# Fitting a nanobody to a MoaD/ThiS family protein

The surface this nanobody covers consists of strands and adjoining loops, mixing hydrophobic side chains with polar and acidic ones. It belongs to a MoaD/ThiS family protein from Flavobacteriaceae.

Target: MEITILTFGILSDLLEKEEFQVQLTPEMNVLNFKQYLLENFSKLNGYSNFSVAINETYASDDTIIKEKDIIALIPPVSGG

Starting nanobody: EVQLVESGGGLVQAGGSLRLSCVASGISSDHKLMAWYRQPPGNERDWVATIIQGRQEYADSVKGRFTVSRDNAKNTLYLQMNSLEPEDTATYYCWDFRNRIWGQGTLVTVSS

Folding the sequences together gives this model.
Amino acid sequence: MEITILTFGILSDLLEKEEFQVQLTPEMNVLNFKQYLLENFSKLNGYSNFSVAINETYASDDTIIKEKDIIALIPPVSGG
Amino acid sequence: EVQLVESGGGLVQAGGSLRLSCVASGISSDHKLMAWYRQPPGNERDWVATIIQGRQEYADSVKGRFTVSRDNAKNTLYLQMNSLEPEDTATYYCWDFRNRIWGQGTLVTVSS
């Protein structure tokens, strides 16, 4: 399934992309998706505590990614 | 038709404050992810702040000085900018995640 990924802040700089598409296996959850990103984009290893949002809603690690979902990678909060 | 209209830009002295507004039309108040970007003269667009599900995230360069907020009743996104510096000079753009659209931009010029 093809998934659109949007990045913000430092994550855009590390990935050198603000928007891109990836092909994921069906029924991949957010935890496995984070592992996929760390394996394919080694520059993220220092920022593994980023948040994942699916269709404008923060997602837990157990959340299943569905076809045509739009995912946002949100930099970790460093304080208010 | 979905449209974002920014306003509130202008000329301000360093140390001053401005509040930018982004009025959304054709977008329901249930849009949970919106953002501000800025494009300094002669440079690429930079991320400034994001609001998602009521939670705010900021670029390090503006943290502690800028505040993003949203008024759902007015369907308006705000950027409160305090302690402005000449480096904050840019055209500021509102962005909506769901429709992936930009506003027209509003120019902020900070003079020393």
């Amino acid at each position: 399934m093809e998934i659109t990924i949007l990045t913000f802040g430092i994550l855009s700089d590390l990935l050198e992309k603000e928007e891109f598409q990836v092909q994921l296996t069906p029924e991949m959850n957010v935890l496995n998706f984070k592992q996929y990103l760390l394996e394919n984009f080694s520059k993220l290893n220092g920022y593994s505590n980023f948040s994942v949002a699916i269709n404008e809603t923060y997602a837990s690690d157990d959340t299943i990614i569905k076809e045509k979902d739009i995912i946002a990678l949100i930099p970790p909060v460093s304080g208010g | 038709e979905v449209q974002l209209v920014e306003s509130g830009g202008g000329l301000v002295q360093a140390g001053g404050s401005l509040r930018l507004s982004c009025v959304a039309s054709g977008i329901s108040s249930d849009h949970k992810l919106m953002a501000w970007y800025r494009q300094p003269p002669g440079n690429e667009r930079d991320w400034v702040a994001t609001i998602i599900q009521g939670r705010q995230e900021y670029a390090d360069s503006v943290k502690g000085r800028f505040t993003v907020s949203r008024d759902n009743a007015k369907n308006t996104l705000y950027l409160q900018m305090n302690s402005l510096e000449p480096e904050d000079t840019a055209t500021y753009y509102c962005w909506d995640f769901r429709n992936r659209i930009w506003g027209q931009g509003t120019l902020v010029t900070v003079s020393s």

All structures and substitution effects here are inferred from computer predictions, not measured. Numbering runs sequentially along each chain, not by an antibody scheme. Each step modifies the template, the best design so far.

## 1. Leu33Ile + Arg55Lys

Q: What do two conservative substitutions, Leu33Ile + Arg55Lys, do?

A: The variant is predicted to bind more weakly and is dropped. In the template, CDR1's Leu33 touches target Glu56 and hydrogen-bonds to it through the backbone, while CDR2's Arg55 lies against target Tyr58. The variant cannot be placed reliably, and neither substitution can be singled out.

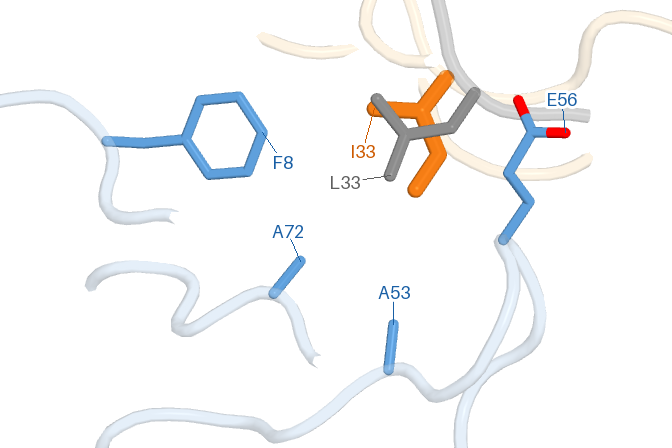
Leu33Ile, with the old side chain gray, the new one orange, and target Phe8, Ala53, Glu56 and Ala72 blue. These views use one predicted model apiece and draw its polar contacts as dashes; some don't hold up in repeat predictions, and the text doesn't count them.

## 2. Lys32Ile

Q: How does Lys32Ile in CDR1 fare?

A: Predicted binding weakens, so lysine stays. Lys32 rests against target Glu56 and offers it a backbone hydrogen bond. An uncharged, branched side chain may suit this acidic neighbour less, though its contacts are uncertain.

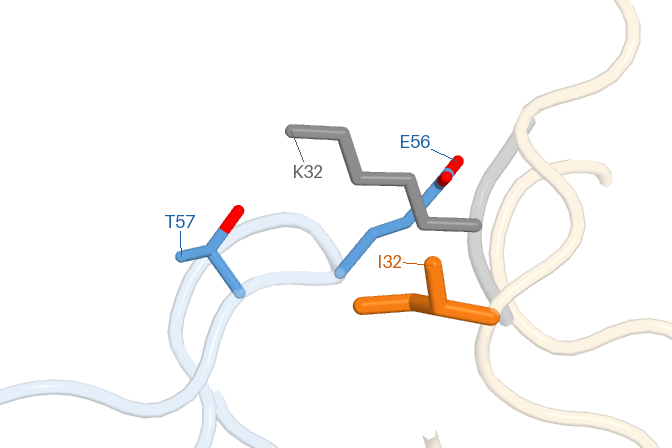
Lys32Ile beside target Glu56 and Thr57.

## 3. Arg55Asn + Phe97Ile

Q: What follows from Arg55Asn + Phe97Ile?

A: This pair is expected to bind more weakly and is discarded. CDR3's Phe97 contacts target Leu6, Asn55, Glu56 and Ile70, and binder Arg55 meets target Tyr58. Smaller replacements might cover less surface, but no dependable structure shows this.

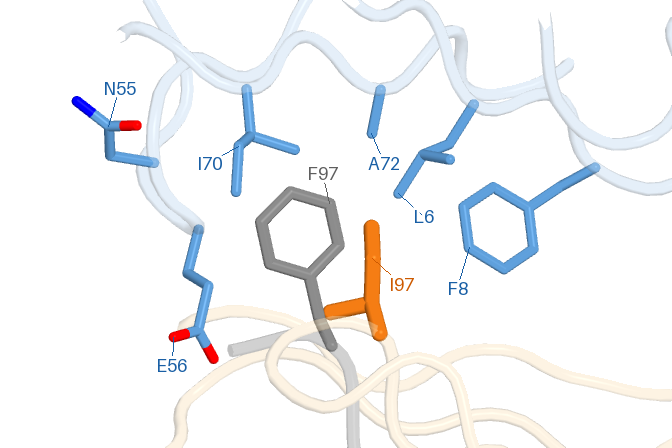
Phe97Ile near target Leu6, Asn55, Glu56 and Ile70.

## 4. Leu33Ile + Arg55Phe

Q: And Leu33Ile + Arg55Phe, which adds an aromatic ring?

A: The design is predicted to bind more weakly, leaving the template unchanged. Its placement is too uncertain to say what becomes of the contacts with target Glu56 and Tyr58. Leu33Ile, shared with step 1, is a suspect but is not tested alone.

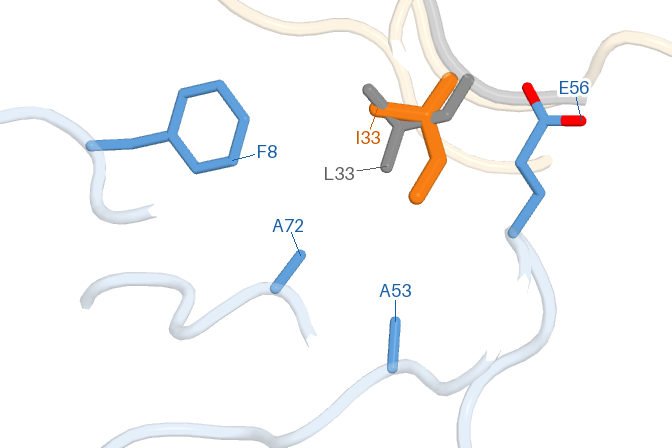
Leu33Ile among target Phe8, Ala53, Glu56 and Ala72.

## 5. Ile52Leu + Tyr58His

Q: What happens with Ile52Leu + Tyr58His, both in CDR2?

A: The pair is predicted to bind more tightly and becomes the template. Like isoleucine, Leu52 lies against target Glu56 and Tyr58; binder position 58 has no consistent contact before or after. Binder Glu57 gains a hydrogen bond to the backbone of target Val77, while CDR3 loses some packing on target Asn55 and Glu56. CDR2 may settle differently, through either substitution or both.

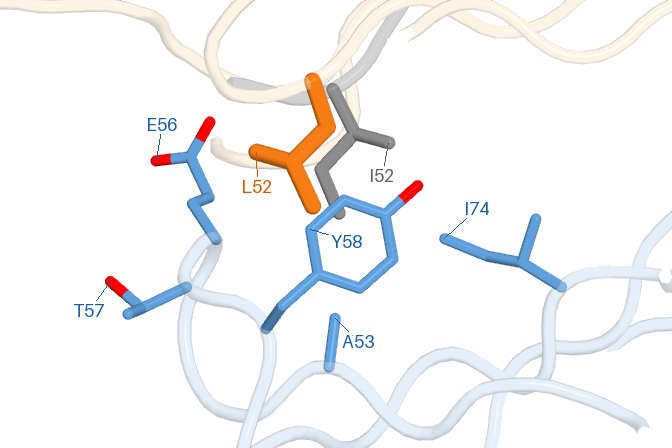
Ile52Leu near target Glu56, Tyr58 and Ile74.

## 6. Phe97Leu

Q: What does Phe97Leu do in CDR3?

A: Predicted binding is about the same, so phenylalanine remains. Leucine still reaches target Leu6 and Glu56 but gives up Ile70 and Ala72, suggesting that those two contacts add little here.

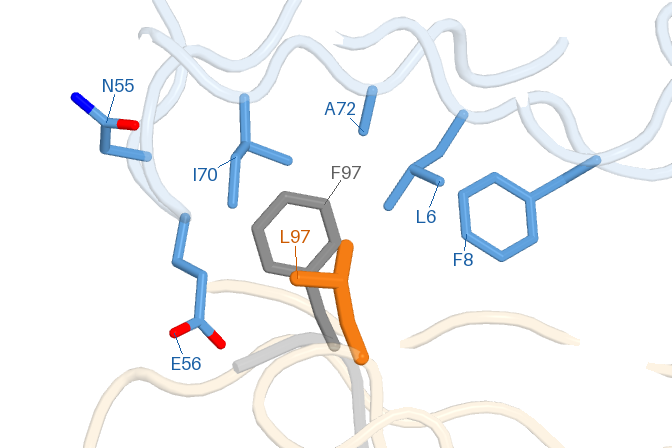
Phe97Leu with target Leu6, Glu56, Ile70 and Ala72.

## 7. Arg55Phe

Q: How does Arg55Phe behave alone?

A: It is predicted to bind far more weakly and is rejected. Arginine lies against target Tyr58, whereas the phenylalanine variant finds no convincing fit. A flexible, positive side chain may suit that ring better than another ring does.

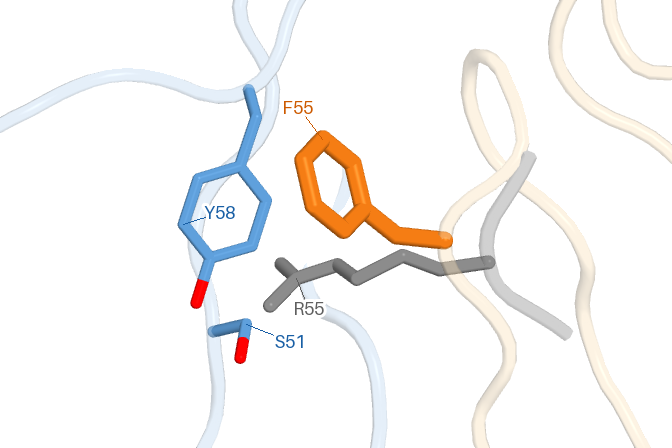
Arg55Phe beside target Ser51 and Tyr58.

## 8. Ala35Ile + Leu52Pro

Q: What comes of Ala35Ile + Leu52Pro?

A: Much weaker binding is predicted, and the template stands. CDR1's Ala35 only grazes target Phe8, while binder Leu52 covers target Glu56 and Tyr58. Isoleucine could crowd its neighbours, or proline could distort CDR2; the modelled complex is too doubtful to decide.

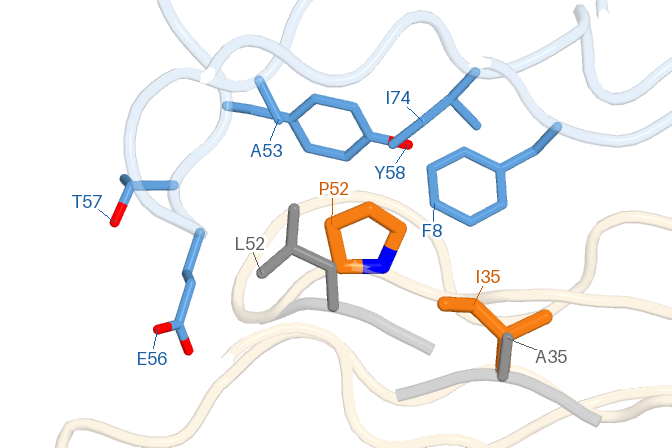
Ala35Ile + Leu52Pro with target Phe8, Glu56 and Tyr58.

## 9. Glu57His

Q: What if Glu57His replaces a CDR2 acid with a polar ring?

A: The nanobody is predicted to bind far more tightly, giving a new template. Glutamate touches target Ile74 and Val77 and hydrogen-bonds to the latter's backbone. Histidine keeps these contacts, adds packing against target Tyr58 and Pro76, and hydrogen-bonds to that tyrosine and the Pro75 backbone. Its ring probably suits a spot that offers both hydrophobic surface and polar partners. Binder Thr50, Leu52 and Arg55 also gain contacts.

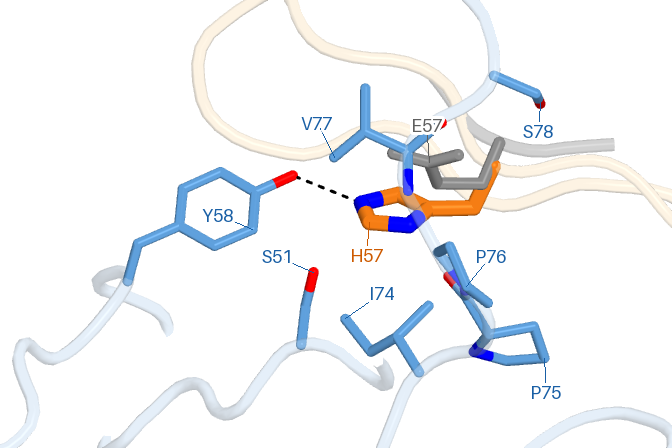
Glu57His among target Tyr58, Ile74, Pro75, Pro76 and Val77.

## 10. Arg98Gly

Q: What is the effect of Arg98Gly in CDR3?

A: The variant is expected to bind more weakly, so arginine stays. Packing and a salt bridge with target Glu56 dwindle to a glancing touch. Binder Lys32 also loses that glutamate, and binder Trp95 loses target Leu6, suggesting that glycine loosens the surrounding loops.

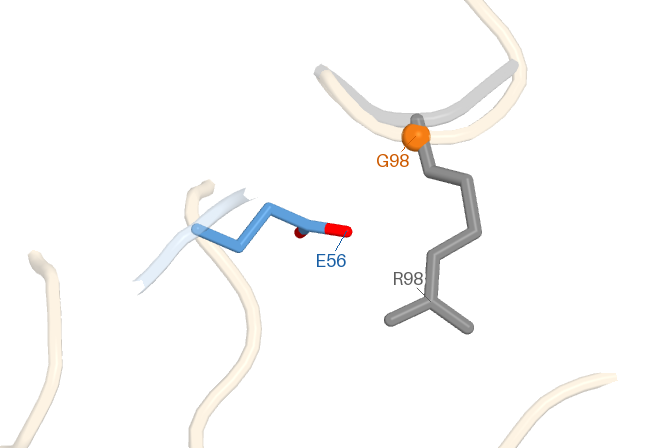
Arg98Gly beside target Glu56.

## 11. Phe97Leu

Q: How does Phe97Leu fare on the template carrying His57?

A: This time it is predicted to bind more tightly and is kept. Leucine again holds target Leu6 and Glu56 while releasing Ile70 and Ala72, and binder Trp95 and Arg98 lose some packing. These contacts do not explain the gain, but the contrast with step 6 suggests that context matters.

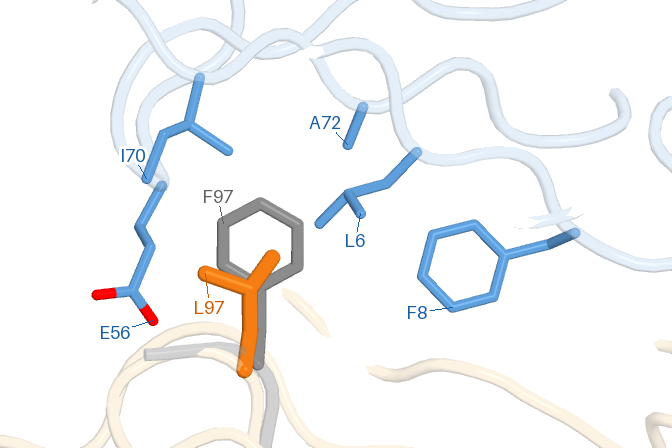
Phe97Leu near target Leu6, Glu56, Ile70 and Ala72.

## 12. Leu97His

Q: What about Leu97His at the same position?

A: Predicted binding is far weaker, and leucine is retained. Both side chains touch target Leu6 and Glu56, so the likely difference is chemical: burying polar histidine against Leu6 means shedding water without a compensating hydrogen bond to the target.

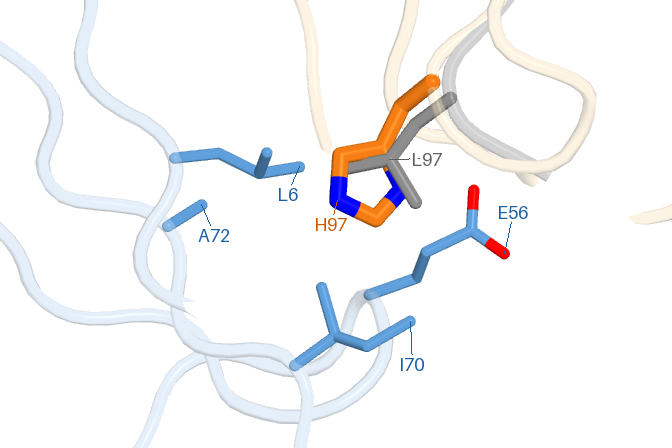
Leu97His with target Leu6, Glu56, Ile70 and Ala72.

## 13. His58Leu + Trp95Tyr

Q: Where does His58Leu + Trp95Tyr lead?

A: The pair is predicted to bind much more weakly and is set aside. Binder His58 by now hydrogen-bonds to target Ser78 through both backbone and side chain; leucine touches the serine but keeps only the backbone bond. CDR3's Trp95 rests on target Phe8, whereas tyrosine makes no lasting contact. Binder Gln56 and Lys63 lose contacts too. Either substitution could be responsible.

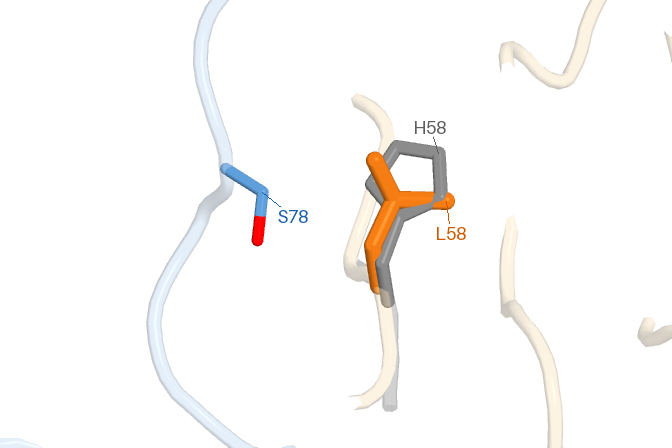
His58Leu beside target Ser78.

## 14. Gln56Thr + His57Asn

Q: What do the adjacent CDR2 substitutions Gln56Thr + His57Asn bring?

A: Far weaker binding is expected, so neither is adopted. Gln56 pairs backbone to backbone with target Ser78 and Gly79, and threonine loses this pairing. Asparagine keeps only target Ile74 from histidine's network. The contacts that neighbours gain in step 9 vanish too, suggesting that histidine helps organize the loop, although threonine may share the blame.

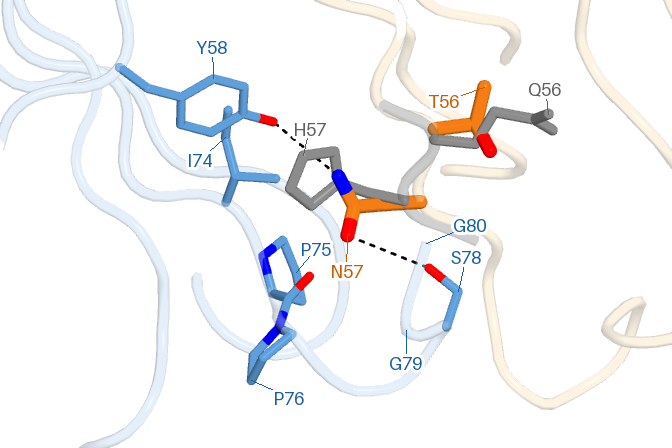
Gln56Thr + His57Asn with target Tyr58, Ile74, Ser78 and Gly79.

## 15. Arg98Glu

Q: What does the charge reversal Arg98Glu do?

A: The variant is predicted to bind about as tightly, and the template keeps arginine. The salt bridge with target Glu56 gives way to two negative charges close together, yet little changes. The cost in step 10 may therefore reflect glycine's flexibility or missing side chain more than lost charge.

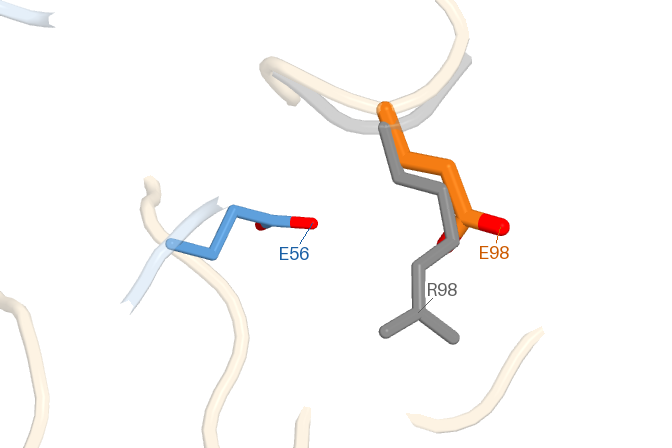
Arg98Glu beside target Glu56.

## 16. Leu52Gln + Gly54Leu

Q: How does CDR2 take Leu52Gln + Gly54Leu?

A: The design is predicted to bind far more weakly and is not kept. Leu52 contacts target Glu56 and Tyr58, with a backbone hydrogen bond to the tyrosine, while binder Gly54 brushes target Gly79 and Gly80. Added polarity at 52 or bulk at 54 could disturb this fit, but no trustworthy arrangement emerges.

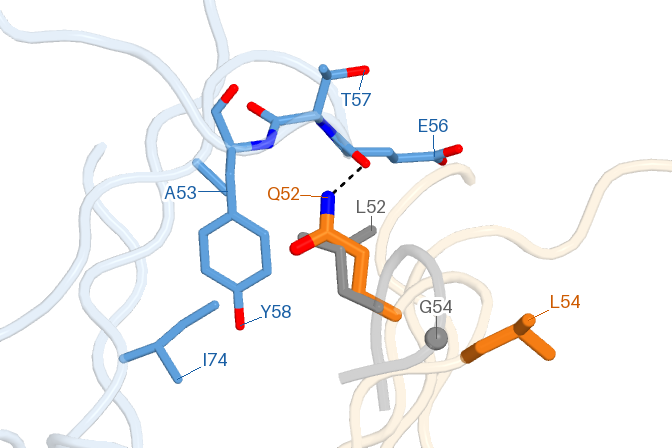
Leu52Gln + Gly54Leu with target Glu56, Thr57 and Tyr58.

## What this target wants

The best design carries Ile52Leu + Glu57His + Tyr58His + Phe97Leu. Its interface is confidently modelled, and it is predicted to bind far more tightly than the start.

Final nanobody: EVQLVESGGGLVQAGGSLRLSCVASGISSDHKLMAWYRQPPGNERDWVATILQGRQHHADSVKGRFTVSRDNAKNTLYLQMNSLEPEDTATYYCWDLRNRIWGQGTLVTVSS

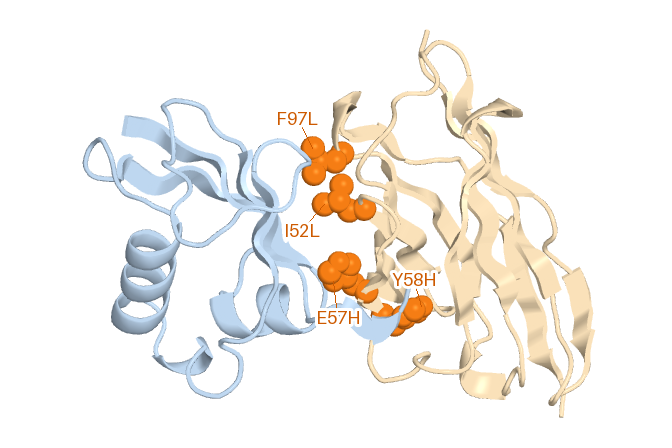
The final complex, with the target pale blue, the binder pale orange and side chains that differ from the start as orange spheres.

The predictions favor a CDR2 fitted against target Tyr58 and the stretch from Ile74 to Gly79. The clearest preference is histidine at binder position 57, which both packs and hydrogen-bonds. Arginine is preferred to phenylalanine at 55, while support for binder Leu52, Gln56 and His58 comes only from paired substitutions.

Elsewhere, binder Trp47 and Trp95 cover target Phe8, and binder Lys32 and Leu33 meet target Glu56. With His57 present, binder position 97 favors a medium-sized hydrophobic side chain, leucine, while 98 tolerates either charge. The predictions argue against isoleucine at 32, histidine at 97 and glycine at 98, and, less conclusively, against proline or glutamine at 52 and bulk at 35 or 54.